# A helical minibinder against a clostridial YmaF family protein

Target, a YmaF family protein from Clostridia (possibly a single domain): MYYINIHTHPYFLPTKVDDGHLHYMRAYTMPAPGEIDNHIHLYSGETSFNQGHVHYYRGATGSAVPLPGGRNHYHLLQGETTYDQGHKHFYRGNTGGSIRV

Starting binder, 93 residues: DEEEEEEEEREYKKKYDFLAEAAIPIIDELHKAYKKYKKKDKKKAKIVLEVKEEFVEFIYDMNAEIYYISLKELKKKMKKVKKKIKKILKKLQ

The two are predicted to dock like this:
């Protein structure tokens, strides 16, 4: 069992296309500590401005997934944006590796 | 040790940042193309929409593979898809 100090993860995720367009999400998760294979991060933010608007998102990641070598990890983000301008967007993707705070 | 962990962090971050920096301009180009055709030519707009959907799936695939391929391989795949997209958009003109 390997413990990792407080850290964060970058994420870049395009949303699925809806209403003829997509947005992307690019930010960092909220920081968290924990055992490398047993923790999650919260995240929230505003999508890119596309087609004259933004959406908002928030959620919790999946559990840490170890990277080869066992020294780093990533998390899955998936969910839906807020409903704005008559639609919402789904998103799914992996974070980048951990960044120490 | 701590120095090795920092190096690994930088290497993963480099690939991840490249994916984002390469993908964003392509997304912007596709939105511009869609806006151009949406009210003028619905058939062309539909083609651009399909390219947008396919590109999102490509980015998801790269996002899943990113930790298992080299930066060189990632750059090669991105260059190939960018070239394909530009050819499609040129044919619509």
């Amino acid at each position: 069992m390997y413990y990792i100090n407080i850290h964060t993860h970058p994420y870049f995720l395009p949303t699925k296309v809806d209403d003829g367009h997509l947005h992307y999400m690019r930010a960092y998760t909220m920081p968290a500590p924990g055992e490398i294979d047993n923790h999650i991060h919260l995240y929230s933010g505003e999508t890119s401005f596309n087609q004259g608007h933004v959406h908002y998102y928030r959620g919790a990641t999946g559990s840490a997934v170890p990277l080869p070598g066992g020294r780093n990890h990533y998390h899955l983000l998936q969910g839906e944006t807020t409903y704005d301008q008559g639609h919402k967007h789904f998103y799914r993707g992996n974070t980048g590796g951990s960044i120490r705070v | 040790d701590e120095e090795e962990e920092e190096e690994e962090e930088r290497e993963y971050k480099k690939k991840y940042d490249f994916l984002a920096e390469a993908a964003i301009p392509i997304i912007d180009e596709l939105h511009k193309a869609y806006k151009k055709y949406k009210k003028k030519d619905k058939k062309k707009a539909k083609i651009v929409l399909e390219v947008k959907e396919e590109f999102v799936e490509f980015i998801y695939d790269m996002n899943a593979e990113i930790y298992y391929i080299s930066l060189k391989e990632l750059k090669k795949k991105m260059k190939k898809v960018k070239k394909k997209i530009k050819k499609i958009l040129k044919k619509l003109q």

Two binder helices lie across the target's strands, covering a hydrophobic patch formed by target F12, P14, L22 and Y24. The binder loop after helix 2 meets the target backbone from T95 to G97, while acidic binder residues pair with target K16, R26, R71 and R100.

All structures and effects here are computed predictions, unconfirmed by experiment. Mutations are in the binder, and each variant is built on and compared with the best design so far.

## The central patch and its charged borders

H to N at position 31, together with I to P at position 59, is predicted to weaken binding greatly. On helix 1, the asparagine keeps hydrogen bonds to target N50 and the L22 backbone but stops packing against H21 and L22. On helix 2, the proline loses isoleucine's contact with target P14. Proline may also distort the helix, though this pair cannot assign the blame.

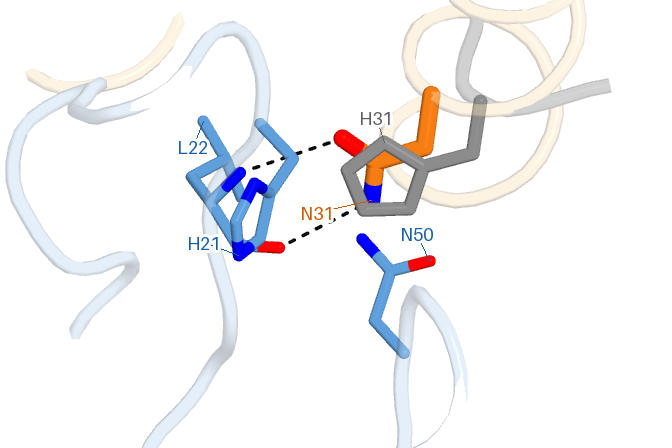
H to N at position 31 near target H21, L22 and N50, with the old side chain gray, the new one orange and target residues blue. In every panel, a dashed line is a polar contact in that particular model; some don't hold up in repeat predictions, and the text doesn't count them.

H to Q at position 31 with V to Y at position 56 ranks lower. Glutamine keeps the bond to the target L22 backbone but loses N50. Valine sits against target P14 and L22, whereas tyrosine leaves L22 and extends toward T15 and K16, perhaps because its ring is too large for that space.

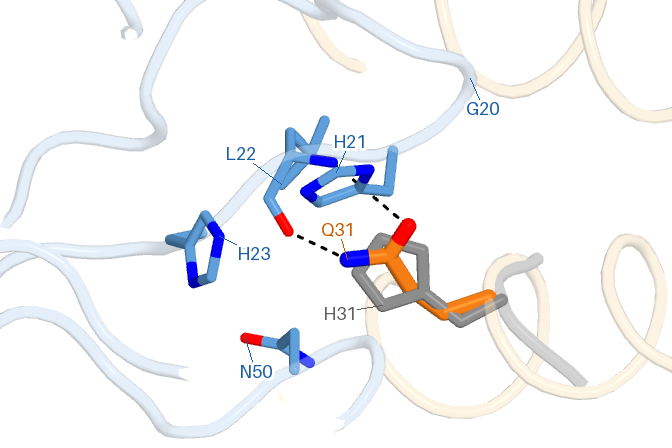
H to Q at position 31, with target G20, H21, L22, H23 and N50.

For E to D at position 2 plus D to Y at position 28, the predicted effect is negative. The shorter acid at the start of helix 1 loses its salt bridge to target R100. The tyrosine gains contact with target Y24, but nearby binder H31 no longer rests against target H21.

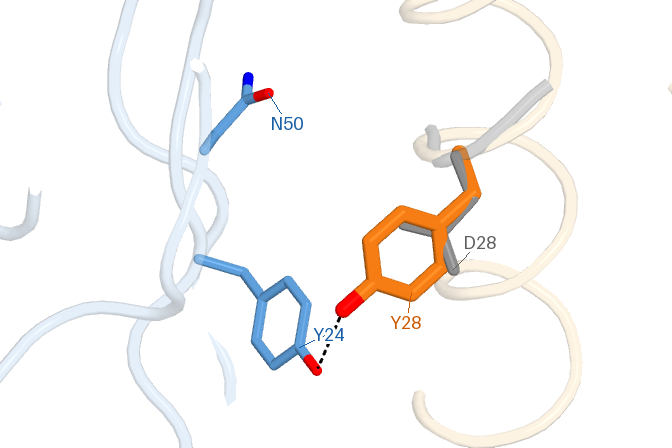
D to Y at position 28, with target Y24 and N50.

E to Q at both positions 9 and 57 gives a poorer predicted binder. Position 9 gives up its salt bridge to target R100, and position 57 its bridge to target K16. Binder E6 also loses target R100. Since glutamine is about the size of glutamate, lost charge is the likely cause.

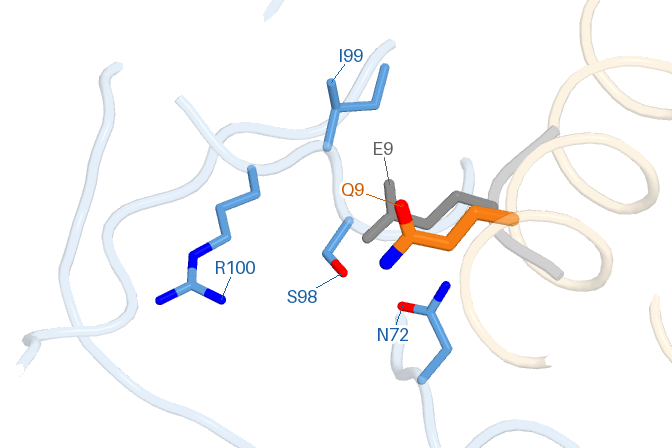
E to Q at position 9, with target N72, S98, I99 and R100.

With A to V at position 20 and A to D at position 64, predicted binding is weaker. Valine touches target F12 and R26 as alanine does, and the aspartate on helix 2 adds a hydrogen bond to target N94. These local contacts do not explain the decline, although binder E6 and E9 both lose their salt bridges to target R100.

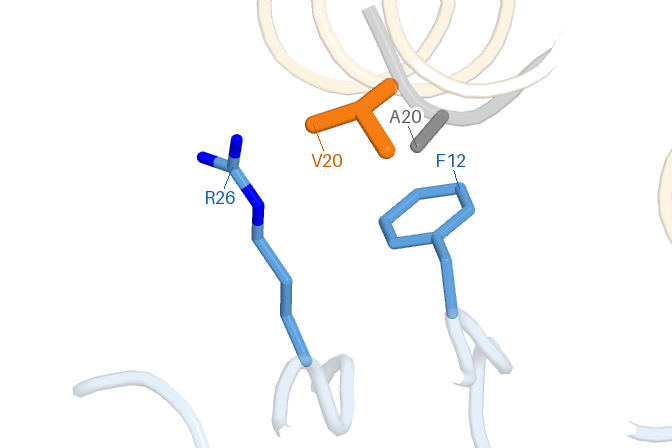
A to V at position 20, with target F12 and R26.

E to K at position 5 leaves predicted binding about the same. This helix 1 residue trades a hydrogen bond to target Y2 for contact with target R71, so it seems to tolerate either charge. The mutation is not kept.

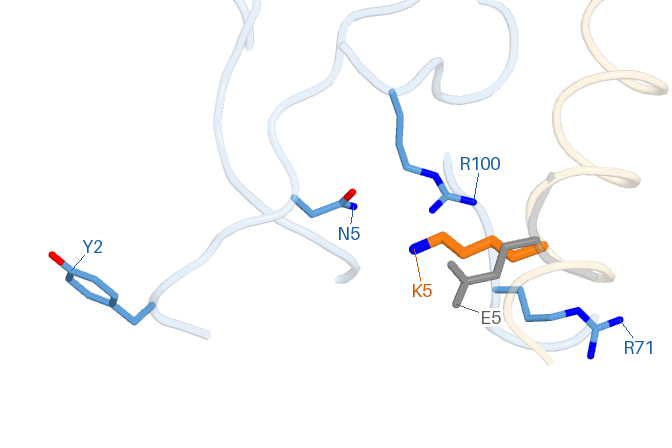
E to K at position 5, with target Y2, N5, R71 and R100.

## Helix faces over target F12, P14 and L22

I to A at position 24 ranks far lower. From the middle of helix 1, isoleucine spans the rings of target F12 and Y24, while alanine reaches only Y24. The salt bridge from binder E21 to target R26 also disappears. This single change suggests that the aromatic patch needs substantial nonpolar cover.

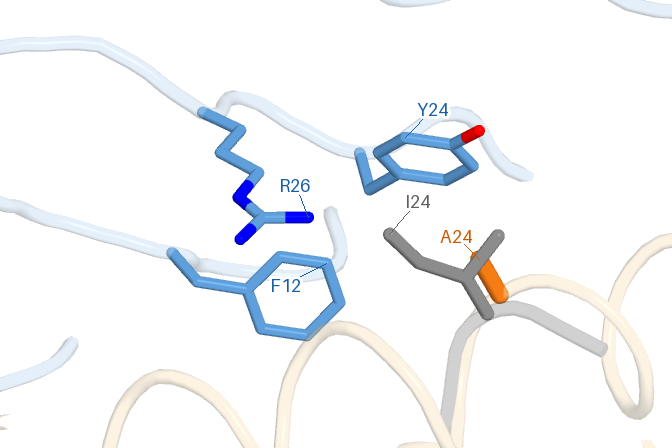
I to A at position 24, with target F12, Y24 and R26.

V to Q at position 56 is predicted to weaken binding. Glutamine leaves target P14 and L22 and lies against K16 instead. A longer, polar side chain seems a poor substitute for compact valine on this hydrophobic surface.

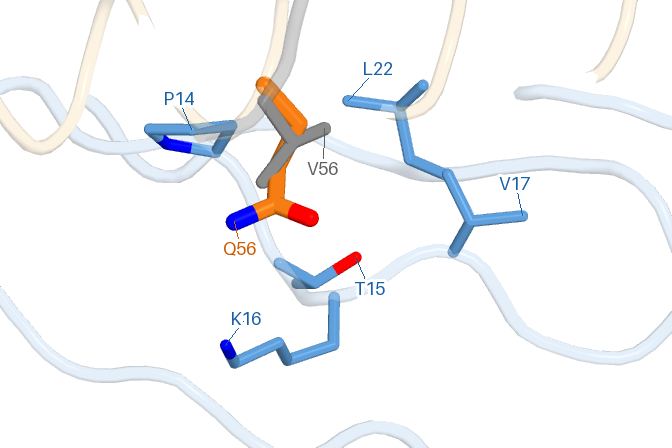
V to Q at position 56, with target P14, T15, K16, V17 and L22.

Y to M at position 16, combined with K to M at position 52, is predicted to strengthen binding greatly. Binder M16 stays against target Y11, F12 and G96, giving up tyrosine's contacts with P10 and T95 and its hydrogen bonds to the target backbone. Binder M52 loses lysine's bond to the target G20 backbone but nestles against V17, G20 and L22. Elsewhere, binder K13 gains contacts with target P10 and Y28. Flexible, nonpolar methionine may fit these surfaces better, but neither mutation can be credited alone. Both are carried forward.

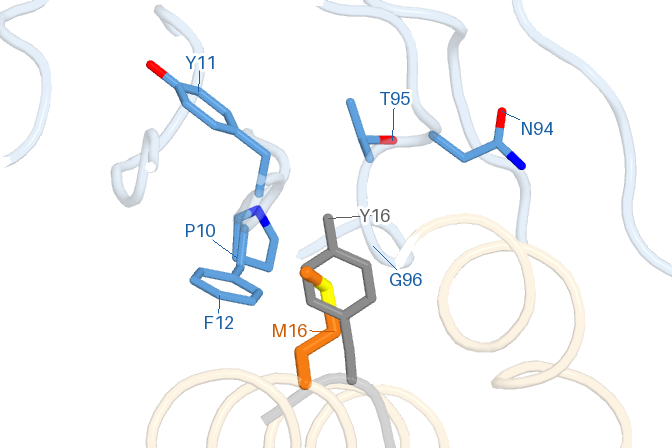
Y to M at position 16, with target P10, Y11, F12, N94, T95 and G96.

E to D at position 21 with V to L at position 56 makes a much poorer predicted binder. Aspartate preserves the salt bridge to target R26. Leucine keeps target P14 but exchanges L22 for K16, as tyrosine and glutamine do, and binder K13 loses its new contacts. The recurring shift suggests a size limit at position 56, although the shorter acid may contribute.

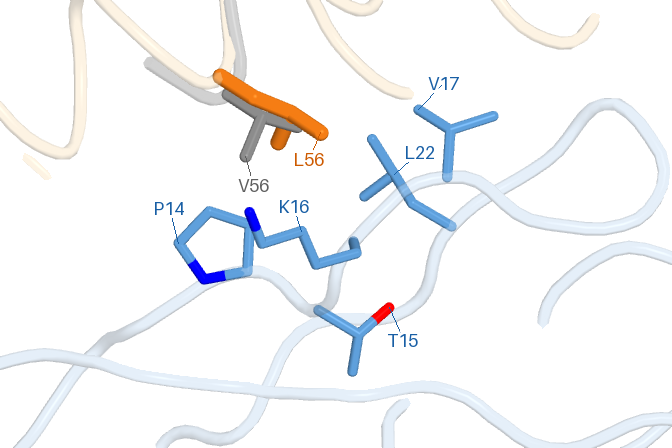
V to L at position 56, with target P14, T15, K16, V17 and L22.

## Around the target's H21 and N50 loops

H to N at position 31, this time alone, ranks higher and joins the best design so far. Asparagine keeps the contact with target H21 and the bond to the L22 backbone, while its own backbone bonds to target Q51. Nearby, binder D28 gains a hydrogen bond to target N50, and binder I27 reaches target Y24. The smaller residue may let this end of the helix settle more favorably. That points to proline as the problem in the earlier pairing, though the methionines were absent there.

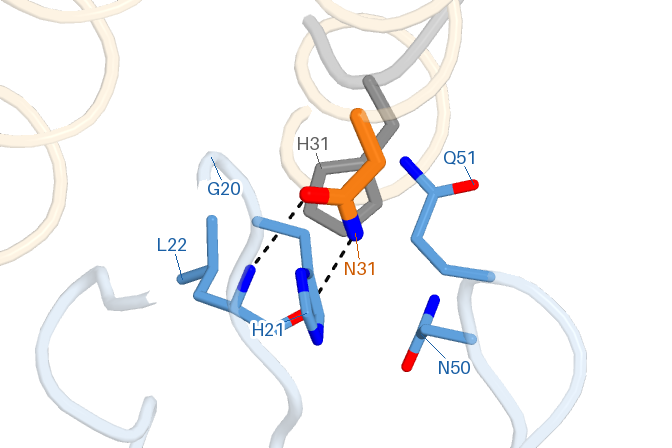
H to N at position 31, with target G20, H21, L22, N50 and Q51.

The predicted effect of V to T at position 51 is neutral. Neither residue makes a lasting contact with the target from this spot on helix 2, though neighboring binder M52 regains a contact with target G20. Valine stays.

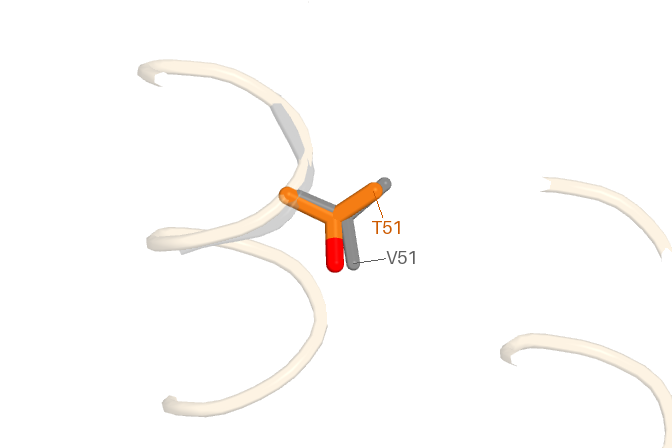
V to T at position 51, with no target residue close enough to draw.

After M to I at position 52, predicted binding is much weaker. Isoleucine still touches target V17 and L22 but misses H21, and binder E9 and K13 lose contacts farther away. Hydrophobicity alone appears insufficient here: methionine's longer, unbranched chain probably follows the target loop better.

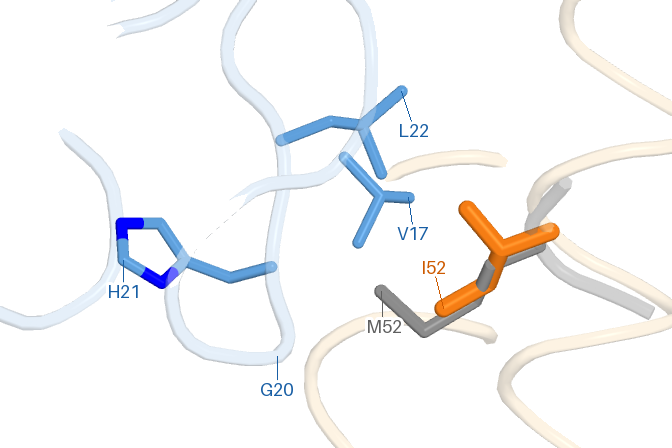
M to I at position 52, with target V17, G20, H21 and L22.

## The target's G96 loop and neighboring strands

D to S at position 41 with Y to N at position 67 ranks about level, and neither is kept. Both lie in binder loops, with position 41 making no stable target contact. Binder N67 still touches target L67, Y74 and G96 and bonds to the backbone of T95 and G97, which may explain why the ring seems dispensable. Binder K13 loses target P10 and Y28 here too, so those contacts appear not to be essential.

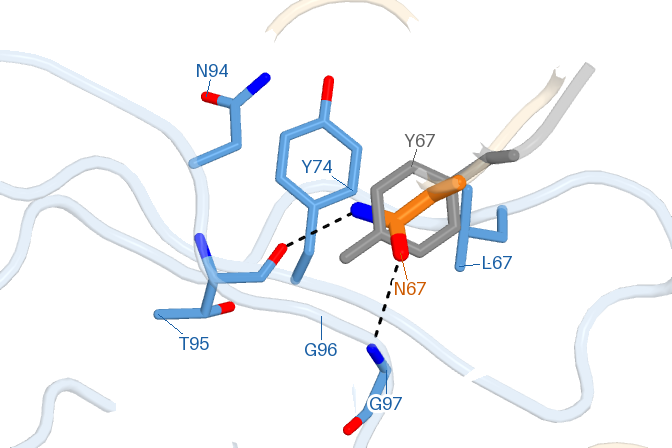
Y to N at position 67, with target L67, Y74 and N94 through G97.

I to V at position 59 makes little difference to predicted binding. Valine retains target P14 and adds F12, while binder M16 loses target Y11 and G96. Either branched, nonpolar residue seems adequate, and isoleucine remains.

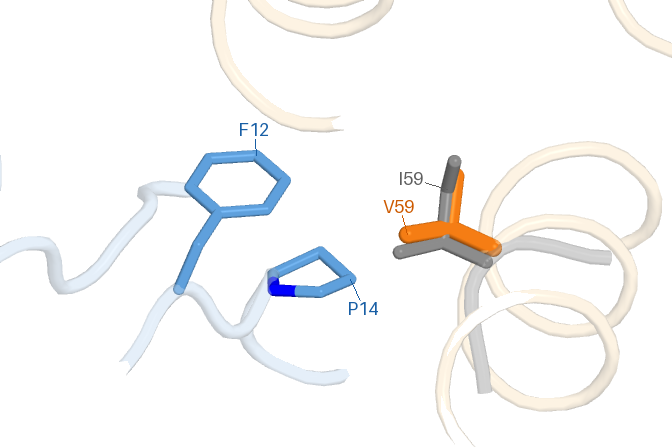
I to V at position 59, with target F12 and P14.

With Y to F at position 12 and Y to N at position 67, predicted binding is essentially unchanged. The phenylalanine on helix 1 keeps target L67 and N72 and adds G97, suggesting that the hydroxyl matters little. Asparagine again preserves most of the loop's contacts. Neither mutation is adopted.

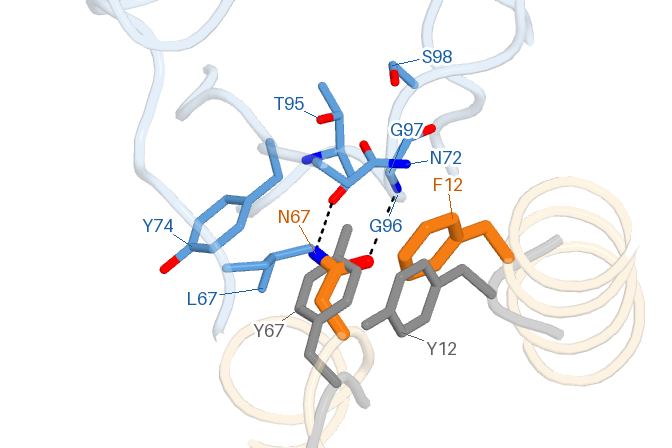
Y to N at position 67 and Y to F at position 12, with target L67, N72, Y74 and T95 through S98.

Y to F at position 12 with A to R at position 20 has a strongly negative predicted effect. Arginine still touches target F12 and R26 but brings its positive charge close to that of R26. The phenylalanine shifts from target L67 and N72 to G96 and G97, and binder E2 and E9 lose their salt bridges to target R100. Because phenylalanine is tolerated in the previous variant, repulsion or crowding from arginine is the likelier cause.

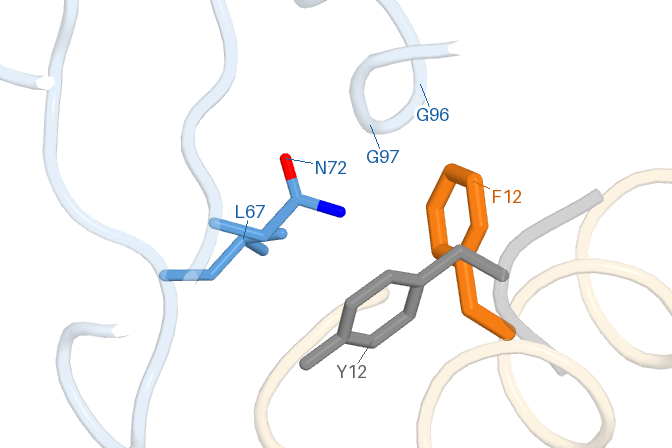
Y to F at position 12, with target L67, N72, G96 and G97.

## The whole interface

The best design overall carries Y to M at position 16, H to N at position 31 and K to M at position 52. It is a far better predicted binder than the start, and its interface is modelled with confidence.

Final sequence: DEEEEEEEEREYKKKMDFLAEAAIPIIDELNKAYKKYKKKDKKKAKIVLEVMEEFVEFIYDMNAEIYYISLKELKKKMKKVKKKIKKILKKLQ

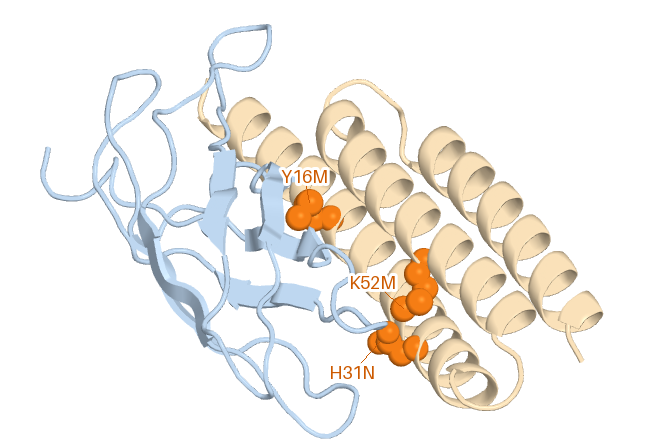
The final complex, with the target pale blue, the binder pale orange and side chains that differ from the start as orange spheres.

The predictions favor a closely fitted nonpolar face over target F12, P14, L22 and Y24. On the binder, that means isoleucine's bulk at position 24, compact valine at 56, isoleucine or valine at 59, and small alanine at 20. Methionine is favored at 52, against the target loop from V17 to L22. It also fits at 16, although its separate contribution there is unknown.

Around this core, the predictions favor asparagine at binder position 31, bonding to the target L22 backbone, and acidic residues facing target R26 and R100. Position 67 can engage the backbone around target G96 with tyrosine or asparagine, and position 12 accepts tyrosine or phenylalanine. The clearest changes to avoid are alanine at 24, isoleucine at 52 and glutamine at 56. Paired mutations also argue, less directly, against other large residues at 56, proline within helix 2, neutralizing the acids at 9 and 57, and a positive charge beside target R26.